A phenylalanine sits on a loop of the target, next to a methionine, offering an aromatic ring to any partner that comes near. The target is a TfoX N-terminal domain-containing protein from Limisphaerales, and the binder is a nanobody. All structures and effects here come from computation, and none from experiment.

Target sequence: MADGSFSQFVREQLDGLPGIAFRRMFGGEGLYLGETFFGILHRGRLYFKTDAASRPDYEAAGMGPFQPNARQCLPAYREVPAAVLEDAAQLSTWAMRAAQCHPQSKAKRSARRRPRR

Starting nanobody: QVQLQESGGGLVQPGGSLRLSCAASGTDISENIMGWYRQAPGKERELVASIMSDGDTSYAESVEGRFTISRDNVKNTLYLQMNSLKPEDTAMYYCRDLDYNSWGQGTQVTVSS

Folding the sequences together gives this model.
Amino acid sequence: MADGSFSQFVREQLDGLPGIAFRRMFGGEGLYLGETFFGILHRGRLYFKTDAASRPDYEAAGMGPFQPNARQCLPAYREVPAAVLEDAAQLSTWAMRAAQCHPQSKAKRSARRRPRR
Amino acid sequence: QVQLQESGGGLVQPGGSLRLSCAASGTDISENIMGWYRQAPGKERELVASIMSDGDTSYAESVEGRFTISRDNVKNTLYLQMNSLKPEDTAMYYCRDLDYNSWGQGTQVTVSS
């Protein structure tokens, strides 16, 4: 798929979500449901925010973390699998779940080791 | 628990400059997506600037060329340098950690002669 059409494809797939908004971010777009930031369109790929409950579904599909460059990794964000992306109903379900992913007061970050590259 | 504390707001004349700071704890902001938002009276909060871990930045059209977002990873502090300030920039400015959807308390910027 040509890179220039990917953003339009994602917009069409998510058009049915109430409160969906796309705002410029990082040479791509940030995805919001209302005021809640939940996803990233970056360089022809779509990433959703995850938590401990949702991340295994991404891992089972072989999806890795968002790595904007060689030195940095955003492990809370995982690439959306193609099968999910191509099914608008499933994509909307995963998007709504991503919007529910919020840090808790005892989030795992206090016990997390730094990732290695 | 992520905690964000803004400072550096105040009253400034049109054309002036201010630098906002946001001290963060409970997270390493170099690994997170960070942003500055603002809310003017009677309006919705809007994103004015954001920064990713690789240094990529994005700006609202209304502030591009005048505002600069940056961070100091040693101090774990996010900054917003605001130049050529206009009365339209008057707002409460908020620091946000987008990974955790955490907000600071806000700092008031007032541009008036």

Numbering runs sequentially along each chain and follows no antibody scheme. That phenylalanine is the target's F26, and its neighbour is M25. Each trial mutates the binder's best design so far, which we call the template.

Problem. We begin in CDR2 with T to I at position 57, where the threonine has no steady contact. Is the variant predicted to hold onto the target as well as before?

Solution. Yes, and even better, so it becomes the template. I57 only grazes the target's F26. The binder's L98 gains packing on target M25, while its S53 loses a hydrogen bond to target Q72. The benefit may be indirect.

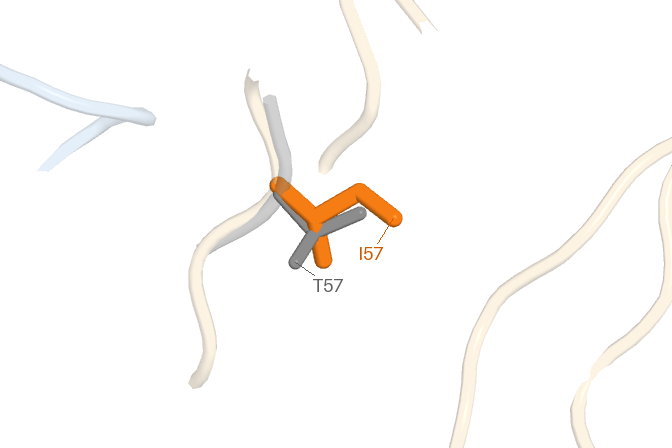
T to I at position 57 has no target residue close enough to draw; in close-ups, the old side chain is gray, the new one orange and target residues blue. In every panel, a dashed line is a polar contact in that particular model; the discussion ignores those that don't recur across predictions.

Problem. The binder's D99, in CDR3, packs on and hydrogen-bonds to target Y77, and its backbone bonds to target K49. What happens to predicted affinity with D to T at position 99?

Solution. It falls sharply, and no reliable pose emerges. Threonine, branched and uncharged, probably cannot reproduce the way aspartate meets the tyrosine.

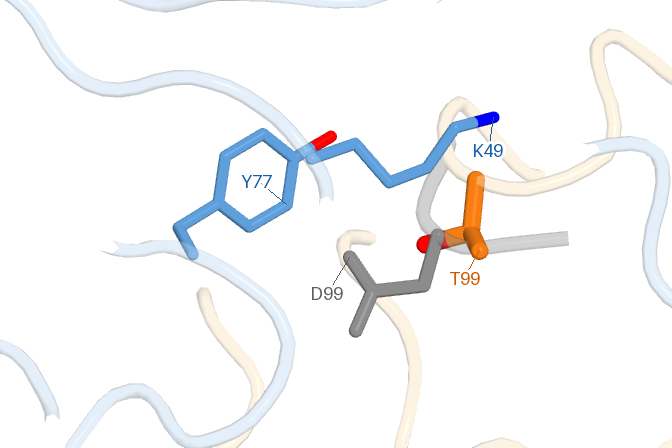
D to T at position 99, with target K49 and Y77.

Problem. Take G to Y at position 26, D to P at 99 and N to T at 101. The CDR1 glycine has no steady contact, D99 holds target K49 and Y77, and N101 bonds to the backbone of target F37. Would this variant be expected to bind less well than the template?

Solution. Yes, far less well, with no dependable placement. Proline lacks a backbone NH and stiffens the loop, making it a suspect, but the mutations cannot be separated.

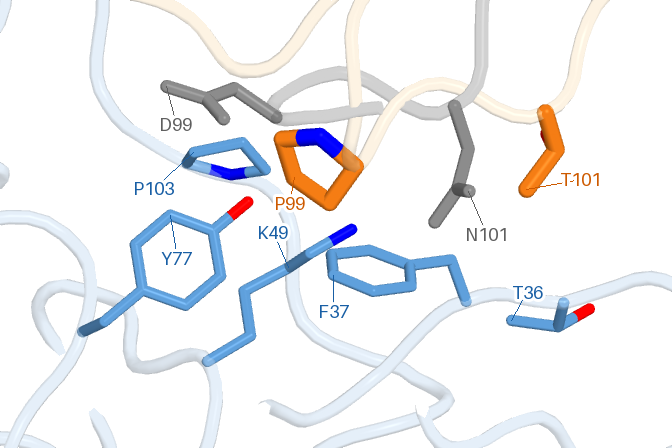
D to P at 99 and N to T at 101, laid onto the earlier pose, with target T36, F37, K49, Y77 and P103.

Problem. The binder's M52, in CDR2, packs on target F26, H42, F66 and L74, with a backbone bond to Q72. Is M to L at position 52 a predicted upgrade for binding?

Solution. No, it is a sideways move, and the template stays. Leucine trades H42 for P68 and keeps the other contacts, while the binder's S53 regains Q72. This greasy patch seems to accept either hydrophobic side chain.

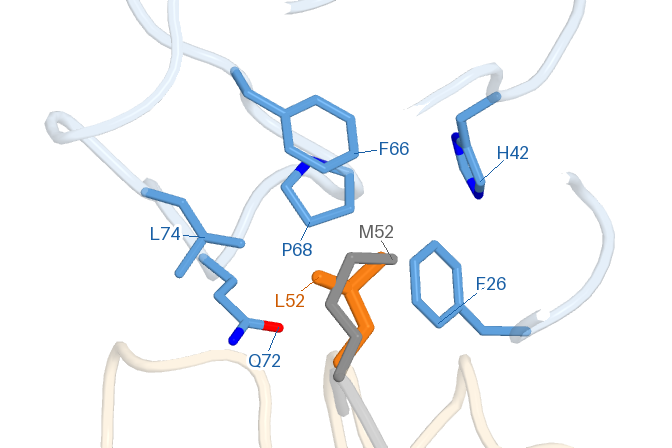
M to L at position 52, with target F26, H42, F66, P68, Q72 and L74.

Problem. In CDR3, L98 packs on target M25 and F37, and its backbone bonds to K49. With L to F at position 98, does the modelled binder hold on as well as before?

Solution. Yes, and far better, so we carry F98 forward. Its partners are unchanged, but a flat ring probably fills the space beside them more fully. Elsewhere, the binder's E31 gains packing on target P75 and S53 bonds to target Q72, while framework Y37 loses its bond to target Y32.

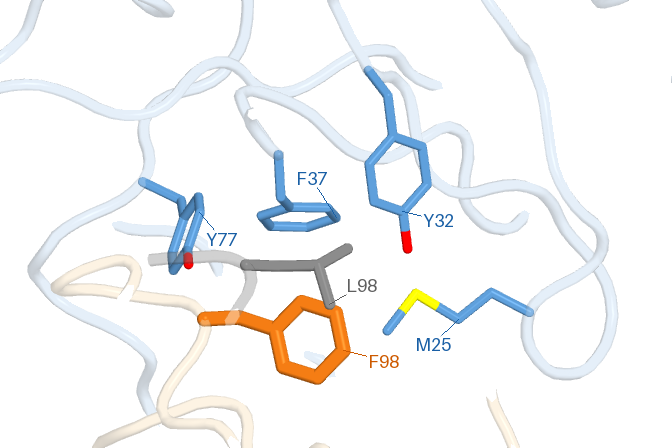
L to F at position 98, with target M25, Y32, F37 and Y77.

Problem. The binder's S53 now hydrogen-bonds to target N69 and Q72 and packs on Q72. What happens to computed affinity with S to N at position 53?

Solution. It drops steeply, leaving no trustworthy pose. Asparagine can also hydrogen-bond, but its longer amide may not fit against this target loop.

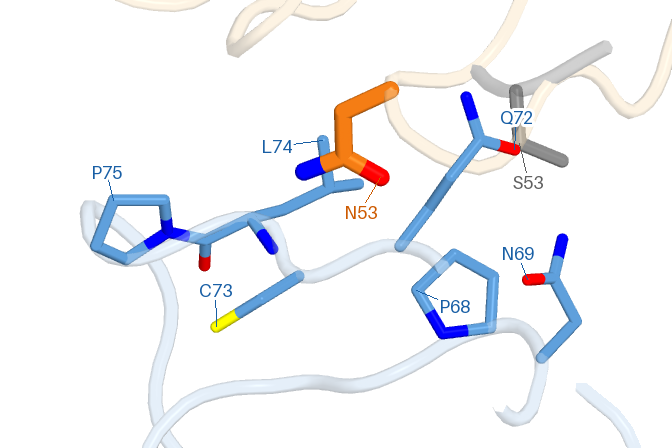
S to N at position 53, laid onto the earlier pose, with target P68, N69, Q72, C73, L74 and P75.

Problem. Consider S to F at position 58, Y to F at 59 and R to E at 96. In CDR2, S58 brushes target M25 and F26, and Y59 has no steady contact. In CDR3, R96 bonds to the backbone of target E35. Would predicted binding be weaker than the template's?

Solution. Yes, much weaker, and the complex is left uncertain. Glutamate cannot donate arginine's hydrogen bond and may repel E35, though either phenylalanine could share the blame.

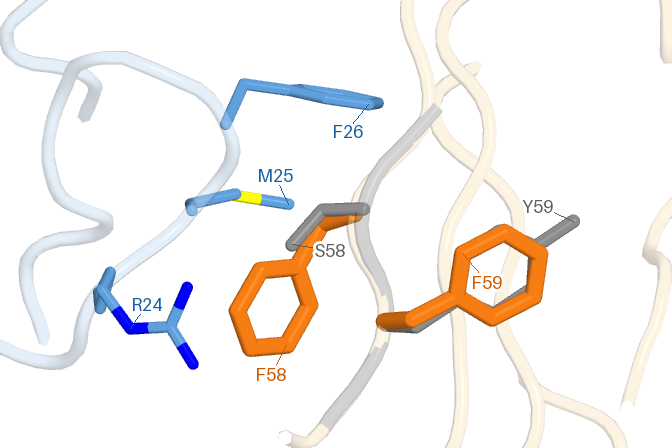
S to F at 58 and Y to F at 59, laid onto the earlier pose, with target R24, M25 and F26.

Problem. Now try M to E at position 52, D to K at 56 and D to E at 99. M52 packs on target F26, F66 and L74, D56 rests on F26, and D99 holds K49 and Y77. Is this an expected upgrade for binding?

Solution. No, it is a large downgrade, without a credible pose. Burying a charge at 52 is probably costly, but the charge reversal at 56 and the longer acid at 99 may also matter.

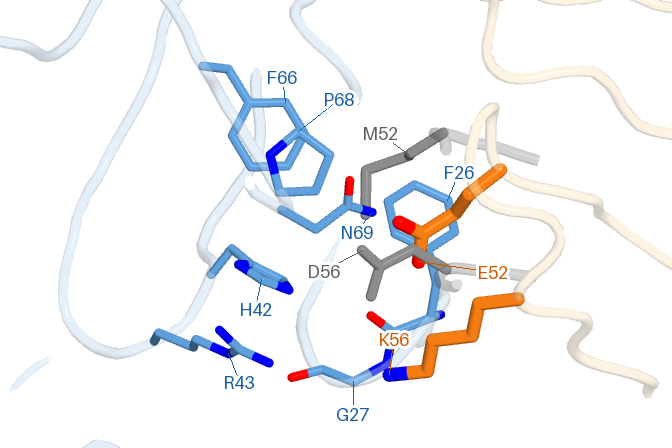
M to E at 52 and D to K at 56, with target F26, G27, H42, R43, F66, P68 and N69.

Problem. The binder's S50, in CDR2, lies lightly against target M25 and F26. After S to R at position 50, is the hold predicted to be as good?

Solution. No, it is far poorer, and no pose can be trusted. A long, charged side chain probably crowds this hydrophobic pair. A light contact need not mean spare room.

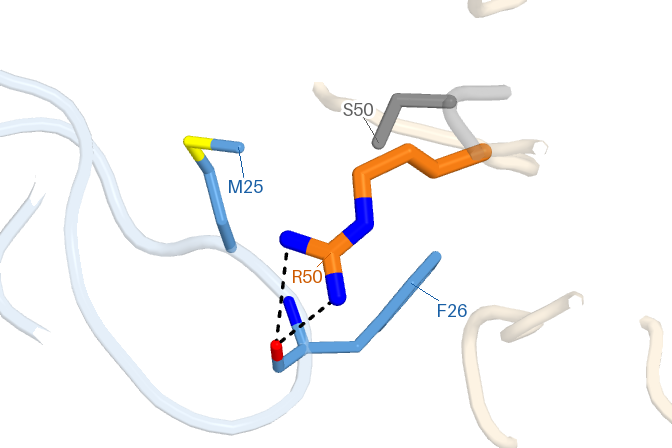
S to R at position 50, with target M25 and F26.

Problem. D56, in CDR2, packs on the target's F26. What happens to modelled affinity with D to E at position 56?

Solution. It falls a long way. E56 bonds to target N69 instead, and the pose shifts. The binder's Y37 regains target Y32, but its E31, I33 and S53 lose target P75, I40 and N69, respectively. One extra methylene seems enough to unseat the loop.

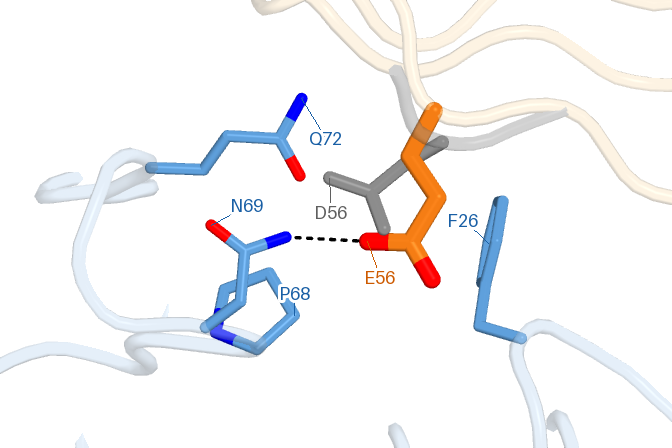
D to E at position 56, with the old binder laid onto the new pose, beside target F26, P68, N69 and Q72.

Problem. Y100, in CDR3, packs on target P103 and S105. Would Y to S at position 100 be predicted to bind less well than the template?

Solution. Yes, far less well, with no convincing placement. This template may depend on the ring's packing, which serine is too small to supply.

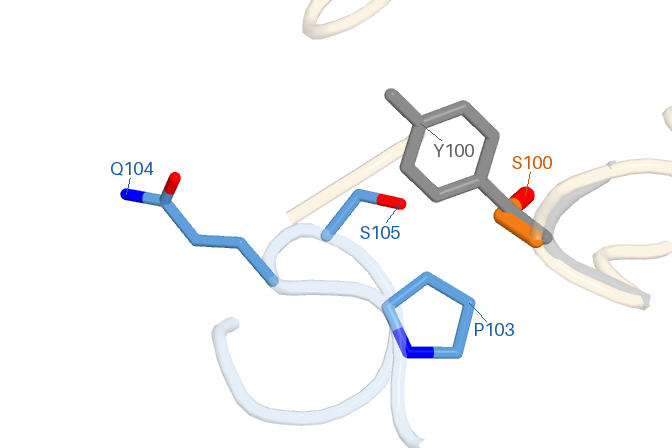
Y to S at position 100, laid onto the earlier pose, with target P103, Q104 and S105.

Problem. The binder's F98 packs on target M25 and F37 and bonds through its backbone to K49. Is F to I at position 98 a computed upgrade for binding?

Solution. No, it is a severe downgrade, and the pose becomes unreliable. Hydrophobicity alone seems insufficient. Isoleucine branches near the backbone and probably fills the space poorly.

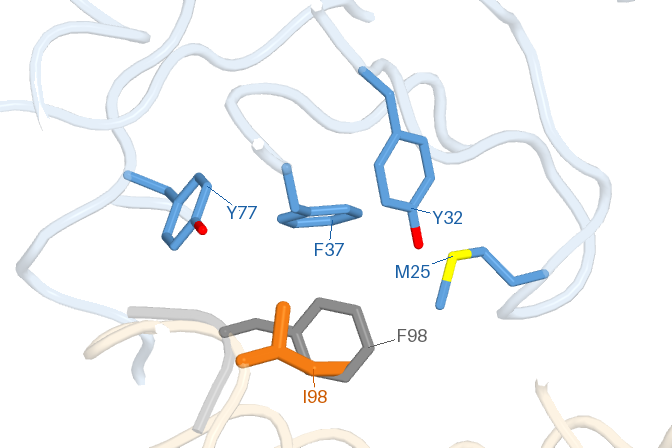
F to I at position 98, with target M25, Y32, F37 and Y77.

Problem. I51, in CDR2, just skims the target's F26. With I to V at position 51, is the binder expected to hold on as well as before?

Solution. Yes, just about as well, and we keep the template. Valine skims F26 too, so the missing carbon probably matters little. The binder's L47 gains target M25, its D56 bonds to target H42, and its S53 trades a bond to target Q72 for packing on P68.

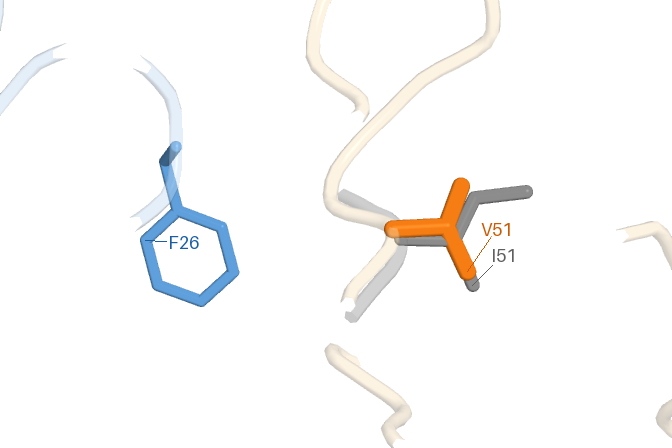
I to V at position 51, with target F26.

Problem. Combine D to I at position 28, I to T at 57 and F to L at 98. D28, in CDR1, has no steady contact, I57 grazes target F26, and F98 engages M25, F37 and K49. What happens to predicted affinity?

Solution. It falls heavily, and the pose shifts. I28 finds no partner, T57 still grazes F26, and L98 loses M25. Binder contacts with target Y32 and E35 are gained, while ones with P75, I40 and N69 are lost. Undoing the earlier gains is a likely cause, though the share of I28 is unknown.

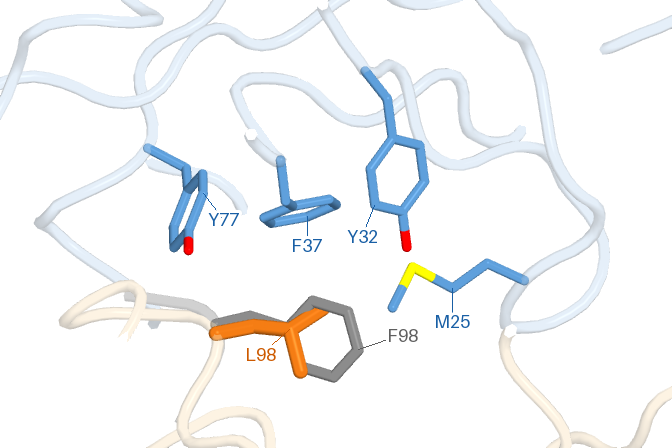
F to L at position 98, with target M25, Y32, F37 and Y77.

Problem. Within CDR2, make S to T at position 53, G to K at 55 and S to R at 58. S53 bonds to target N69 and Q72, G55 brushes Q72, and S58 brushes M25 and F26. Would the modelled variant bind less well than the template?

Solution. No, it would bind better, and all three mutations enter the template. T53 packs on target P68 and Q72, K55 has no steady contact, and R58 packs on target M25 and R24 despite the like charge of R24. The binder's L47 gains M25, S50 bonds to the backbone of F26, and D56 bonds to H42. Closer packing may explain the gain, but no single mutation can claim it.

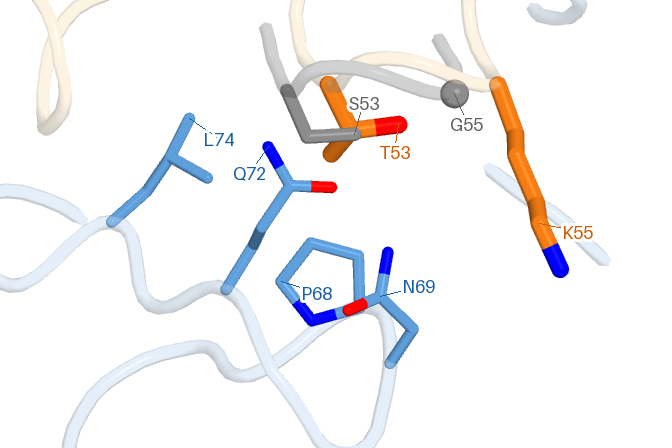
S to T at 53 and G to K at 55, with target P68, N69, Q72 and L74.

Problem. In this template, Y100 packs on target P103 and bonds to the backbone of Q104. Is Y to S at position 100 now a predicted upgrade for binding?

Solution. No, it is a sideways move, and the tyrosine stays. S100 has no steady contact, yet the earlier collapse does not recur. Perhaps the remodelled CDR2 holds the pose without the ring's help.

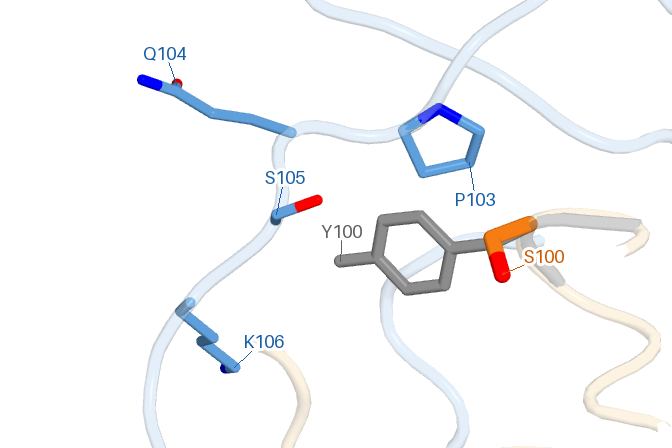
Y to S at position 100, with target P103, Q104, S105 and K106.

Problem. Take M to E at position 52, Y to T at 100 and N to R at 101. M52 packs on target F26, I40, H42, F66 and L74. Y100 meets P103 and Q104, and N101 meets T36 and the backbone of F37. Is the computed hold as good as before?

Solution. No, it is far weaker, and the binder adopts a different pose. E52 pairs with target R78 but nears the like charge of E59, and T100 has no steady contact. R101 pairs with target E79, bonds to target Y47 and presses on the like-charged target R45. New salt bridges apparently cannot replace the hydrophobic seat, though no mutation is isolated.

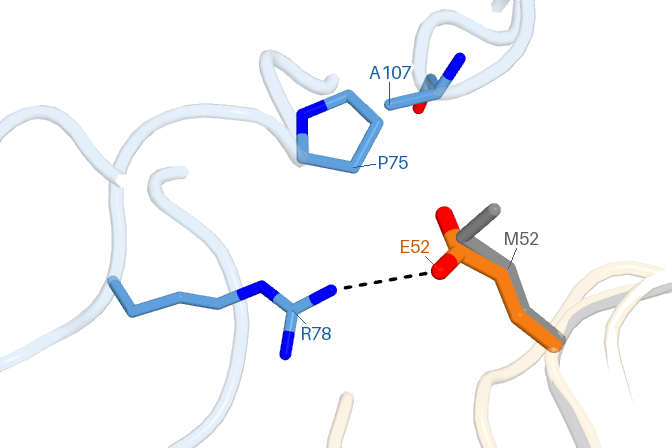
M to E at position 52, with the old binder laid onto the new pose, beside target P75, R78 and A107.

Problem. F98 still packs on target M25 and F37, with its backbone bond to K49. What happens to expected affinity with F to W at position 98?

Solution. It falls greatly. W98 keeps those contacts, but the binder's L47, S50 and M52 lose theirs with target M25, the F26 backbone and I40. Its T53 and Y100 gain bonds to target N69 and S105, while K55 nears the like charge of target R71. The larger ring probably disturbs the surrounding fit.

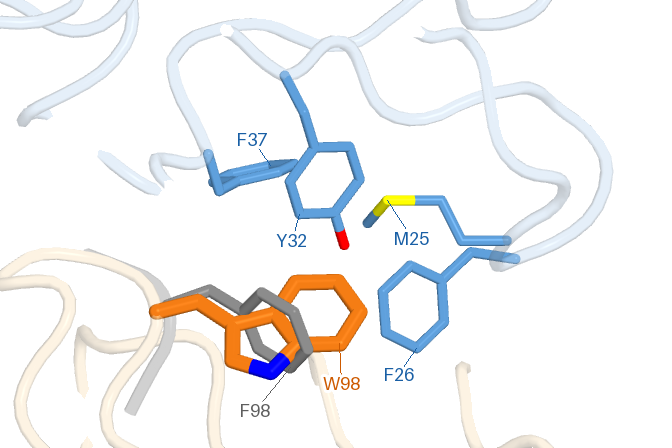
F to W at position 98, with target M25, F26, Y32 and F37.

The best design overall is the template from trial 15, carrying T53, K55, I57, R58 and F98. It is predicted to bind far better than the start, with a confidently modelled interface.

Final nanobody: QVQLQESGGGLVQPGGSLRLSCAASGTDISENIMGWYRQAPGKERELVASIMTDKDIRYAESVEGRFTISRDNVKNTLYLQMNSLKPEDTAMYYCRDFDYNSWGQGTQVTVSS

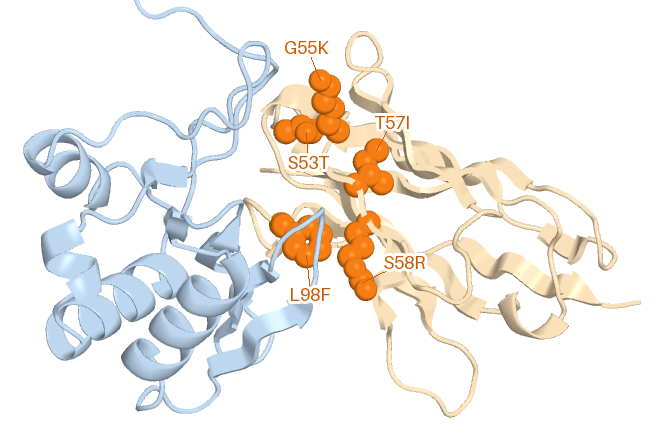
The whole final complex, with the target pale blue, the binder pale orange and side chains that differ from the start as orange spheres.

So what does this target want? The predictions favor a hydrophobic centre: the binder's I33 on target F26, F37, I40, L74 and Y77, methionine or leucine at 52 among F26, F66 and L74, and phenylalanine at 98 against M25 and F37. At 98, leucine does less well, and isoleucine and tryptophan are best avoided.

Around that centre, they favor compact polar residues in the binder: aspartate at 99 for target Y77, aspartate at 56 for F26 and H42, serine at 50, and serine or threonine at 53. R96 and N101 bond to the target's backbone, though neither is tested alone. Isoleucine helps at 57, K55 and R58 are supported only in company with T53, and the need for Y100 depends on the template. The predictions warn against arginine at 50, asparagine at 53, glutamate at 56, threonine at 99 and, less certainly, a charge at 52.